# Designing a nanobody against RelE

Our target is the addiction module toxin RelE, from an unclassified Acidobacteriota bacterium.

Target sequence: MYIGKFTPKAVEDIKGLPKNTRKALKKEFEKTILNNPAGCSDELTEPLAGFRSFHFRDYRVVYRIYEDLNAIAVVGVGKKTNDPTSDVYKRLERLATSGKLADTVLKTLRLFPSP

Starting nanobody, numbered sequentially rather than by an antibody scheme: QVQLQESGGGLVQAGGSLRLSCAASGSTFRIYEMGWYRQAPGKEREFVAGIDIDGDTRYADSVKGRFTISRDNDTVYLQMNSLKPEDTAVYYCAALVVPRRGSPDATLYWGQGTQVTVSS

Every structure and outcome we discuss is computed, and none is a measurement.

## 1. E33R and T107G

Predicted binding after E33R and T107G deteriorates sharply. In the parent, our best design so far, E33 of CDR1 lies against target R110, L111 and F112 and hydrogen-bonds to the L111 backbone, while T107 of CDR3 only grazes target D68. The variant cannot be placed reliably on the target. A new positive charge beside R110 is a plausible cause, but we cannot separate the two mutations.

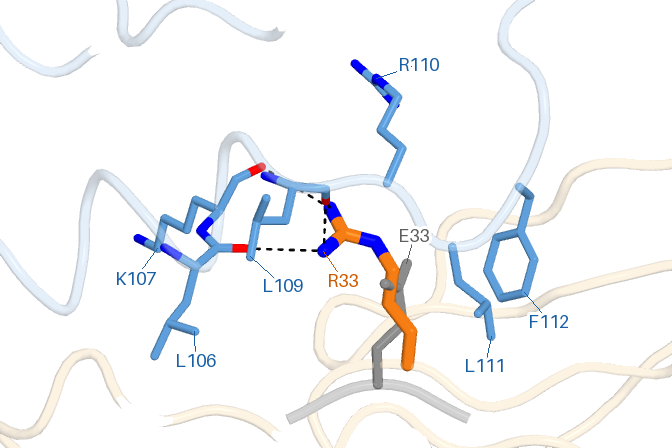
E33R near target R110, L111 and F112, with the old side chain gray, the new one orange and target residues blue. Each close-up shows one of several predicted models, with close polar atoms joined by dashes; the text counts only contacts that most of the models share.

## 2. D54Y and S103N

The D54Y, S103N variant is a worse predicted binder than the parent. In CDR2, D54 forms a salt bridge with target K107; tyrosine rests against that lysine but cannot pair with its charge, which may explain the loss. In CDR3, residue 103 skims target A102 and L106 both before and after.

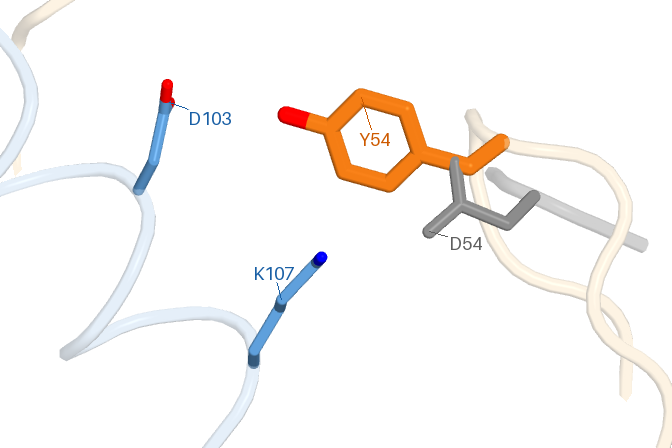
D54Y beside target D103 and K107.

## 3. V98W

Modelled binding strength for V98W seems far lower than for the parent. This CDR3 valine sits against target L106, and tryptophan reaches target D103 as well. But the binder loses its D54 salt bridge, the backbone hydrogen bond from its L108 to target D68, and R58's contact with target P115. The large ring probably nudges the partners out of register.

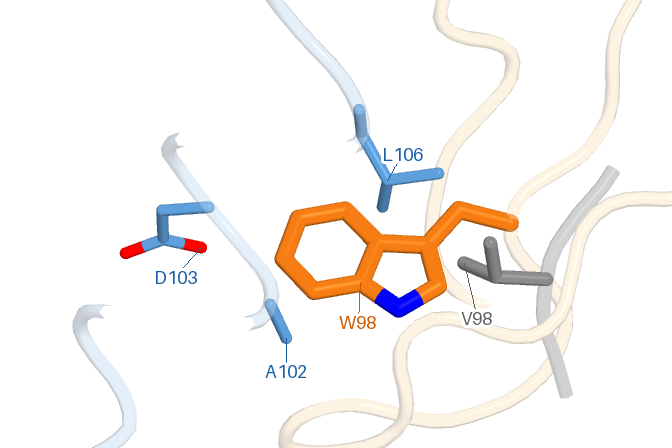
V98W with target A102, D103 and L106.

## 4. A95R and D105N

Now A95R with D105N, both in CDR3, against the parent: predicted weaker. Binder residue 95 hardly meets target L111 either way. Binder D105 trades its salt bridge with target R64 for a neutral hydrogen bond, and framework Y37 loses contact with target F112. The missing charge pair could matter, though A95R may contribute.

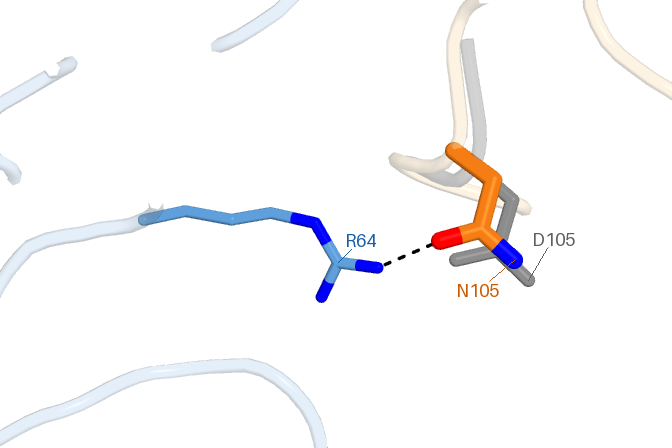
D105N beside target R64.

## 5. S103R

The computed affinity of S103R comes out behind the parent's. Serine brushes target A102 and L106, arginine brushes only A102, and binder L96 gains contact with target L69. These small shifts do not explain the decline.

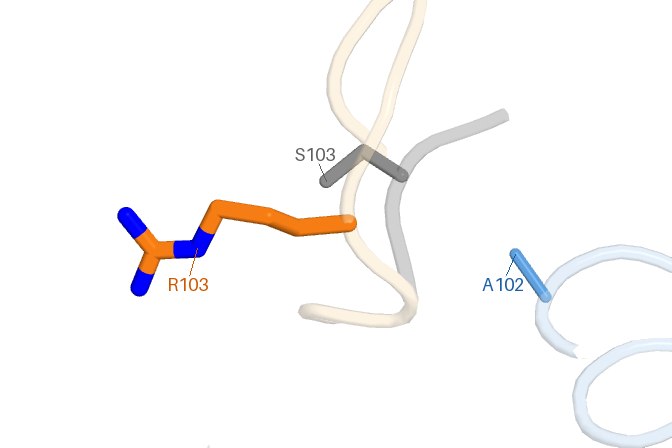
S103R near target A102.

## 6. A106G

Predicted binding after A106G deteriorates greatly. The CDR3 alanine presses against target Y66, whereas glycine scarcely reaches it. Binder L108 also loses its backbone bond to target D68, and binder R58 leaves target P115. We remove just one methyl group, so I infer that it helps seat the loop, and that glycine's flexibility may add to the cost.

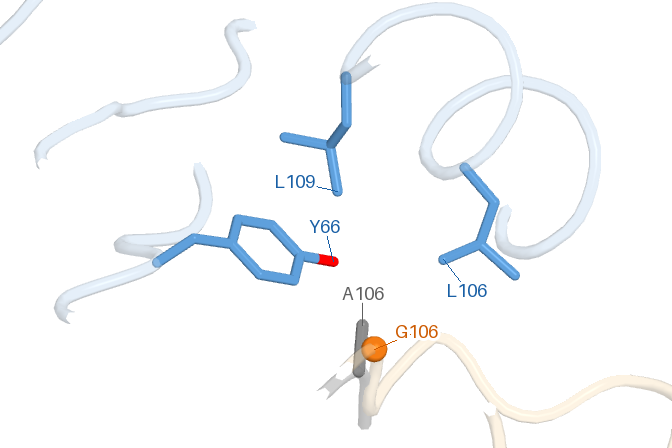
A106G with target Y66, L106 and L109.

## 7. S103P

S103P is a poorer binder than the parent in the prediction. Its faint contact moves from target A102 and L106 to target R64. Binder L96 picks up target L69, and binder P104 picks up target V105 and L106. Notice that added contacts need not help; proline may strain the loop.

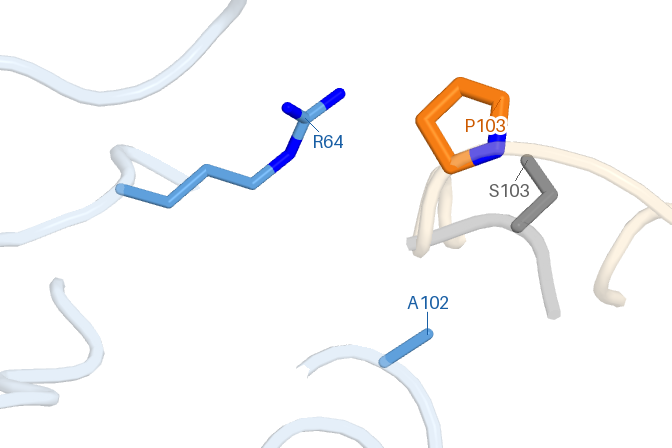
S103P near target R64 and A102.

## 8. R58F

Expected binding strength for R58F seems level with the parent's. In CDR2, R58 touches target R110, S114 and P115, putting two positive charges close together. Phenylalanine removes that repulsion and lies against target R110 and F112, but gives up the other two contacts, while binder Y37 loses target F112. Gains and losses may cancel, and the parent stays.

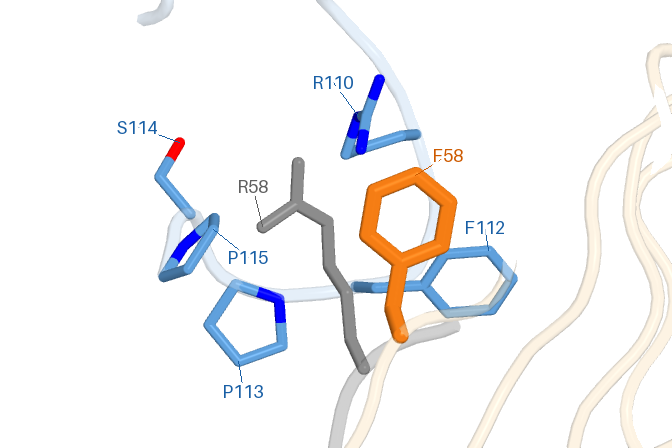
R58F with target R110, F112, S114 and P115.

## 9. G102N and S103Y

G102N with S103Y, against the parent: predicted weaker. In CDR3, G102 only skims target A102, while asparagine settles against target G99. Tyrosine keeps serine's marginal contacts, and binder P104 gains target V105. The contacts offer no clear explanation; this stretch of loop may prefer small residues.

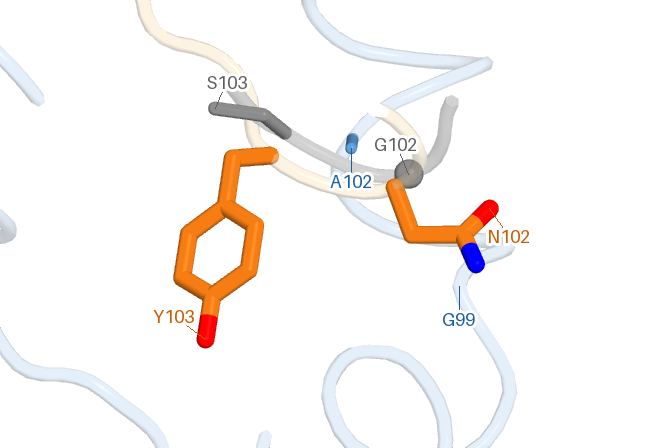
G102N and S103Y near target G99 and A102.

## 10. S103M

The modelled affinity of S103M falls behind the parent's. Methionine, like serine, just brushes target A102 and L106, and binder L96 again gains target L69. The hydrophobic side chain finds nothing substantial to pack against, though that alone does not account for the drop.

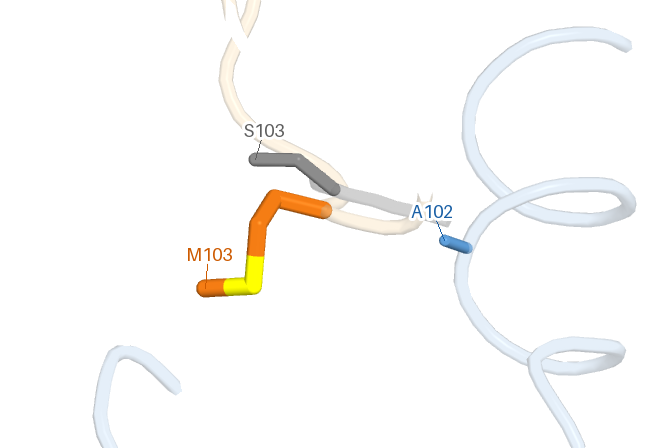
S103M near target A102.

## 11. Y32E and G50S

Predicted binding after Y32E and G50S improves. In CDR1, Y32 lies against target L106 and K107 and hydrogen-bonds to the target D103 backbone; glutamate keeps only L106. In CDR2, G50 grazes target F112, whereas serine fits against target L111.

Nearby, binder D56 gains a salt bridge and a backbone hydrogen bond with target R110, and binder Y37 reaches target S114. Binder E33, R58 and L96 lose target F112, P115 and L111, respectively. A firmer hold on R110 may outweigh those losses, but we cannot credit either mutation alone. Both carry forward in our new parent.

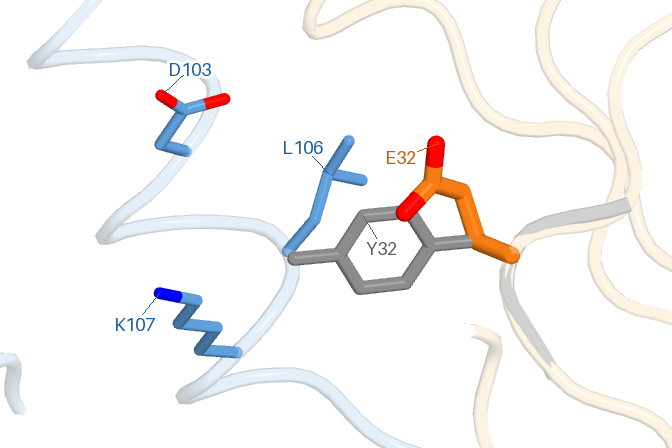
Y32E with target D103, L106 and K107.

## 12. S103F

S103F is predicted to be a far worse binder than the new parent. Serine lightly touches target A102 and L106; with phenylalanine, no dependable complex emerges. Every replacement so far is bulkier or more rigid than serine, so I suspect the loop needs something small and adaptable here.

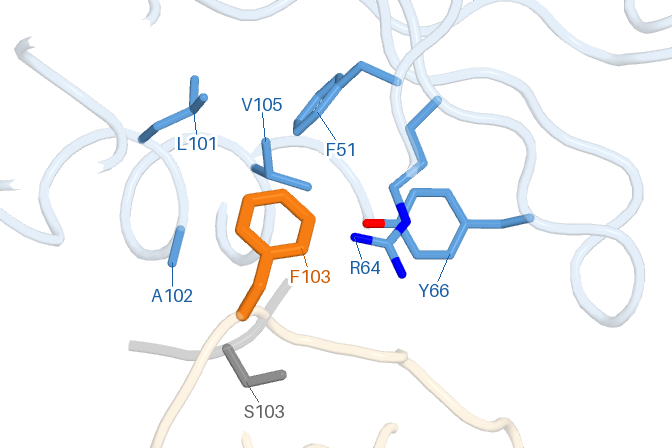
S103F among target F51, R64, Y66 and A102.

## 13. P104V

Computed binding strength for P104V seems on a par with the parent's. This CDR3 proline nestles against target F51, R64 and A102, with a backbone hydrogen bond to target Y66. Valine keeps all that, adding contact with target V105 and a backbone bond to target R64. Another compact hydrophobic residue apparently serves, but without a gain we keep proline.

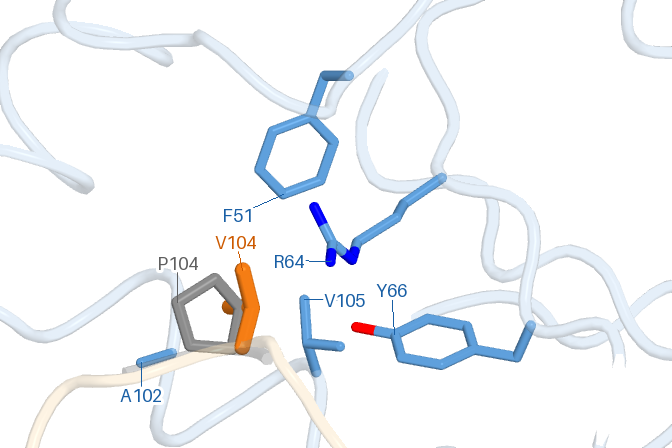
P104V among target F51, R64, Y66, A102 and V105.

## 14. R58Q

R58Q against the parent: predicted stronger. Glutamine preserves the packing against target R110 and replaces the like-charge encounter with a hydrogen bond. Binder L96 also gains target L109. Phenylalanine removed the charge without benefit in the earlier parent, so the polar partnership probably matters too. R58Q joins Y32E and G50S in the parent.

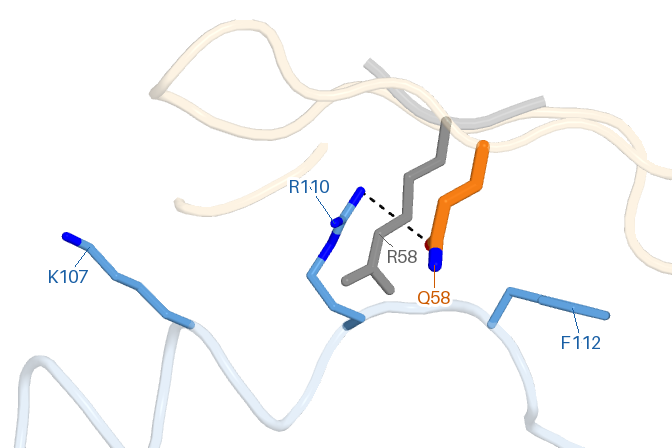
R58Q with target K107, R110 and F112.

## 15. E33Q and P104L

The expected affinity of the E33Q, P104L variant comes out far behind the parent's. E33 by now has a salt bridge to target R110, plus its bond to the target L111 backbone. Glutamine loses both, although it still touches R110 and bonds to that residue's backbone. Leucine keeps proline's contacts and adds target V105.

Binder E32 and D54 now pair with R110, but framework Y37 loses its bond to the L111 backbone, and framework F47 leaves target L111 and F112. This pattern points toward E33Q, without clearing P104L.

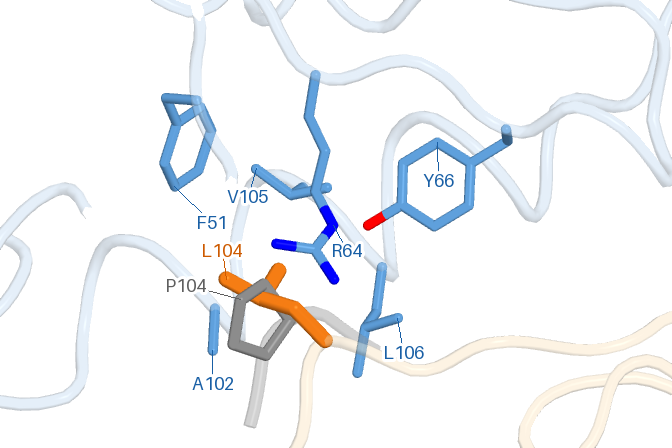
P104L among target F51, R64, Y66, A102 and V105.

## 16. E33Y and Q58M

Modelled binding after E33Y and Q58M deteriorates steeply. Tyrosine merely rests on target R110, without glutamate's salt bridge or its hold on target L111. Methionine abandons glutamine's hydrogen bond to R110 and just skims L111. Binder Y37 and S50 also lose their links to L111, and binder F47 loses target F112. Stripping two polar partners from R110 probably loosens this whole segment.

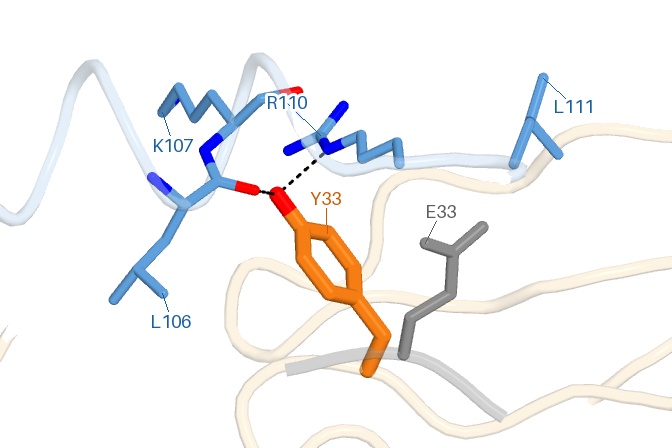
E33Y with target K107, R110 and L111.

## 17. T57L and A94Y

The T57L, A94Y variant is a much worse predicted binder than the parent. T57 in CDR2 and A94 at the base of CDR3 only graze target R110 and L111, respectively, and neither replacement holds a lasting contact. Yet binder E33 and S50 lose packing with L111, and the binder's D54 salt bridge breaks. The added bulk may act indirectly, by reshaping the binding surface.

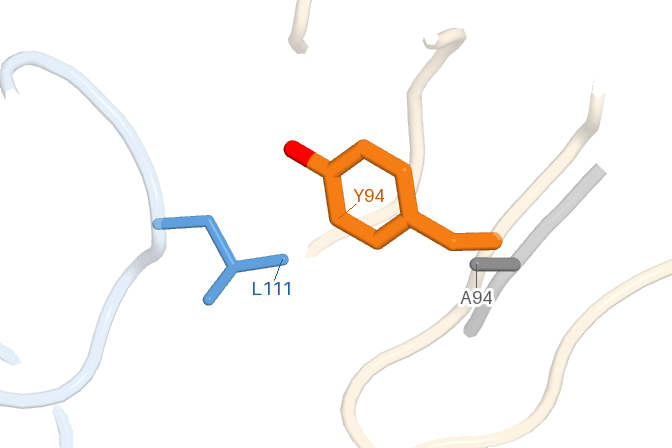
A94Y near target L111.

## 18. G35R and G102T

Predicted binding strength for G35R with G102T seems far below the parent's. In CDR1, arginine presses on target L111 where glycine hardly reached it; binder residue 102 still just skims target A102. Target R110 loses its salt bridge with binder E33 and gains bridges with binder E32 and D54. Binder Y37 loses its bond to the L111 backbone, and S50 its packing there. Arginine may crowd L111 out, though G102T could share the blame.

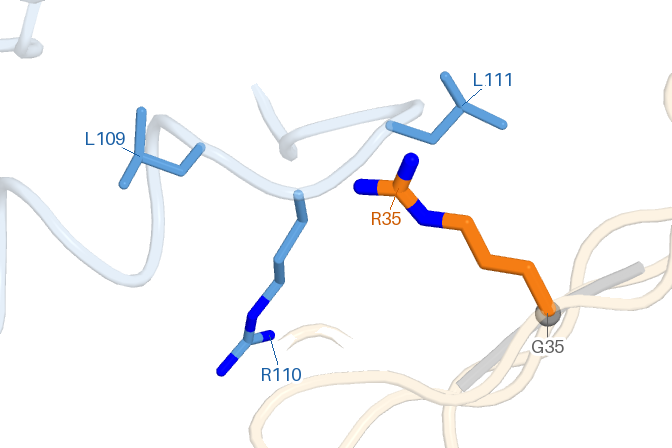
G35R with target L109, R110 and L111.

## What RelE wants from a binder

The best design carries Y32E, G50S and R58Q, and is predicted to bind far better than the start, with a confidently modelled interface.

Final sequence: QVQLQESGGGLVQAGGSLRLSCAASGSTFRIEEMGWYRQAPGKEREFVASIDIDGDTQYADSVKGRFTISRDNDTVYLQMNSLKPEDTAVYYCAALVVPRRGSPDATLYWGQGTQVTVSS

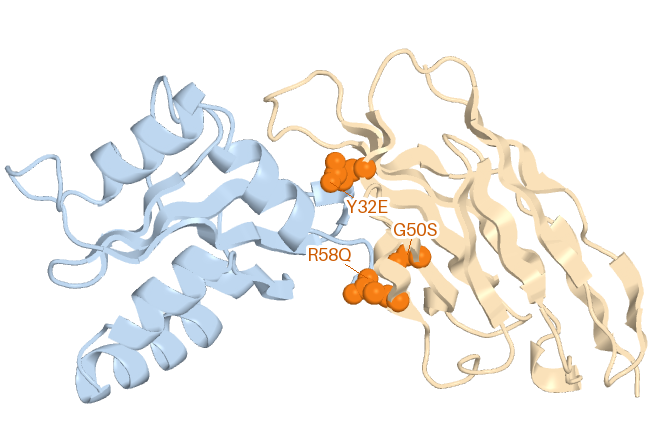
The final complex, with the target pale blue, the binder pale orange and side chains that differ from the start as orange spheres.

The predictions favor acidic and polar partners for the target's basic residues. Binder E33 and D52 form salt bridges with target R110, while Q58 and the D56 backbone hydrogen-bond to it. Binder D54 pairs with target K107, and binder D105 with target R64.

They also favor room for target L111. Binder F47 and S50 pack against it, E33 and Y37 hold its backbone, and positions 35 and 94 are probably best left small.

In CDR3, they favor modestly sized hydrophobic residues: L96 and L108 on target L69, V98 on target L106, proline or valine at 104 beside target F51, and A106 on target Y66.

What they disfavor is positive charge near target R110, loss of those acidic partners, tryptophan at binder 98, glycine at binder 106, and bulky or rigid replacements for binder S103, even when these bring extra contacts.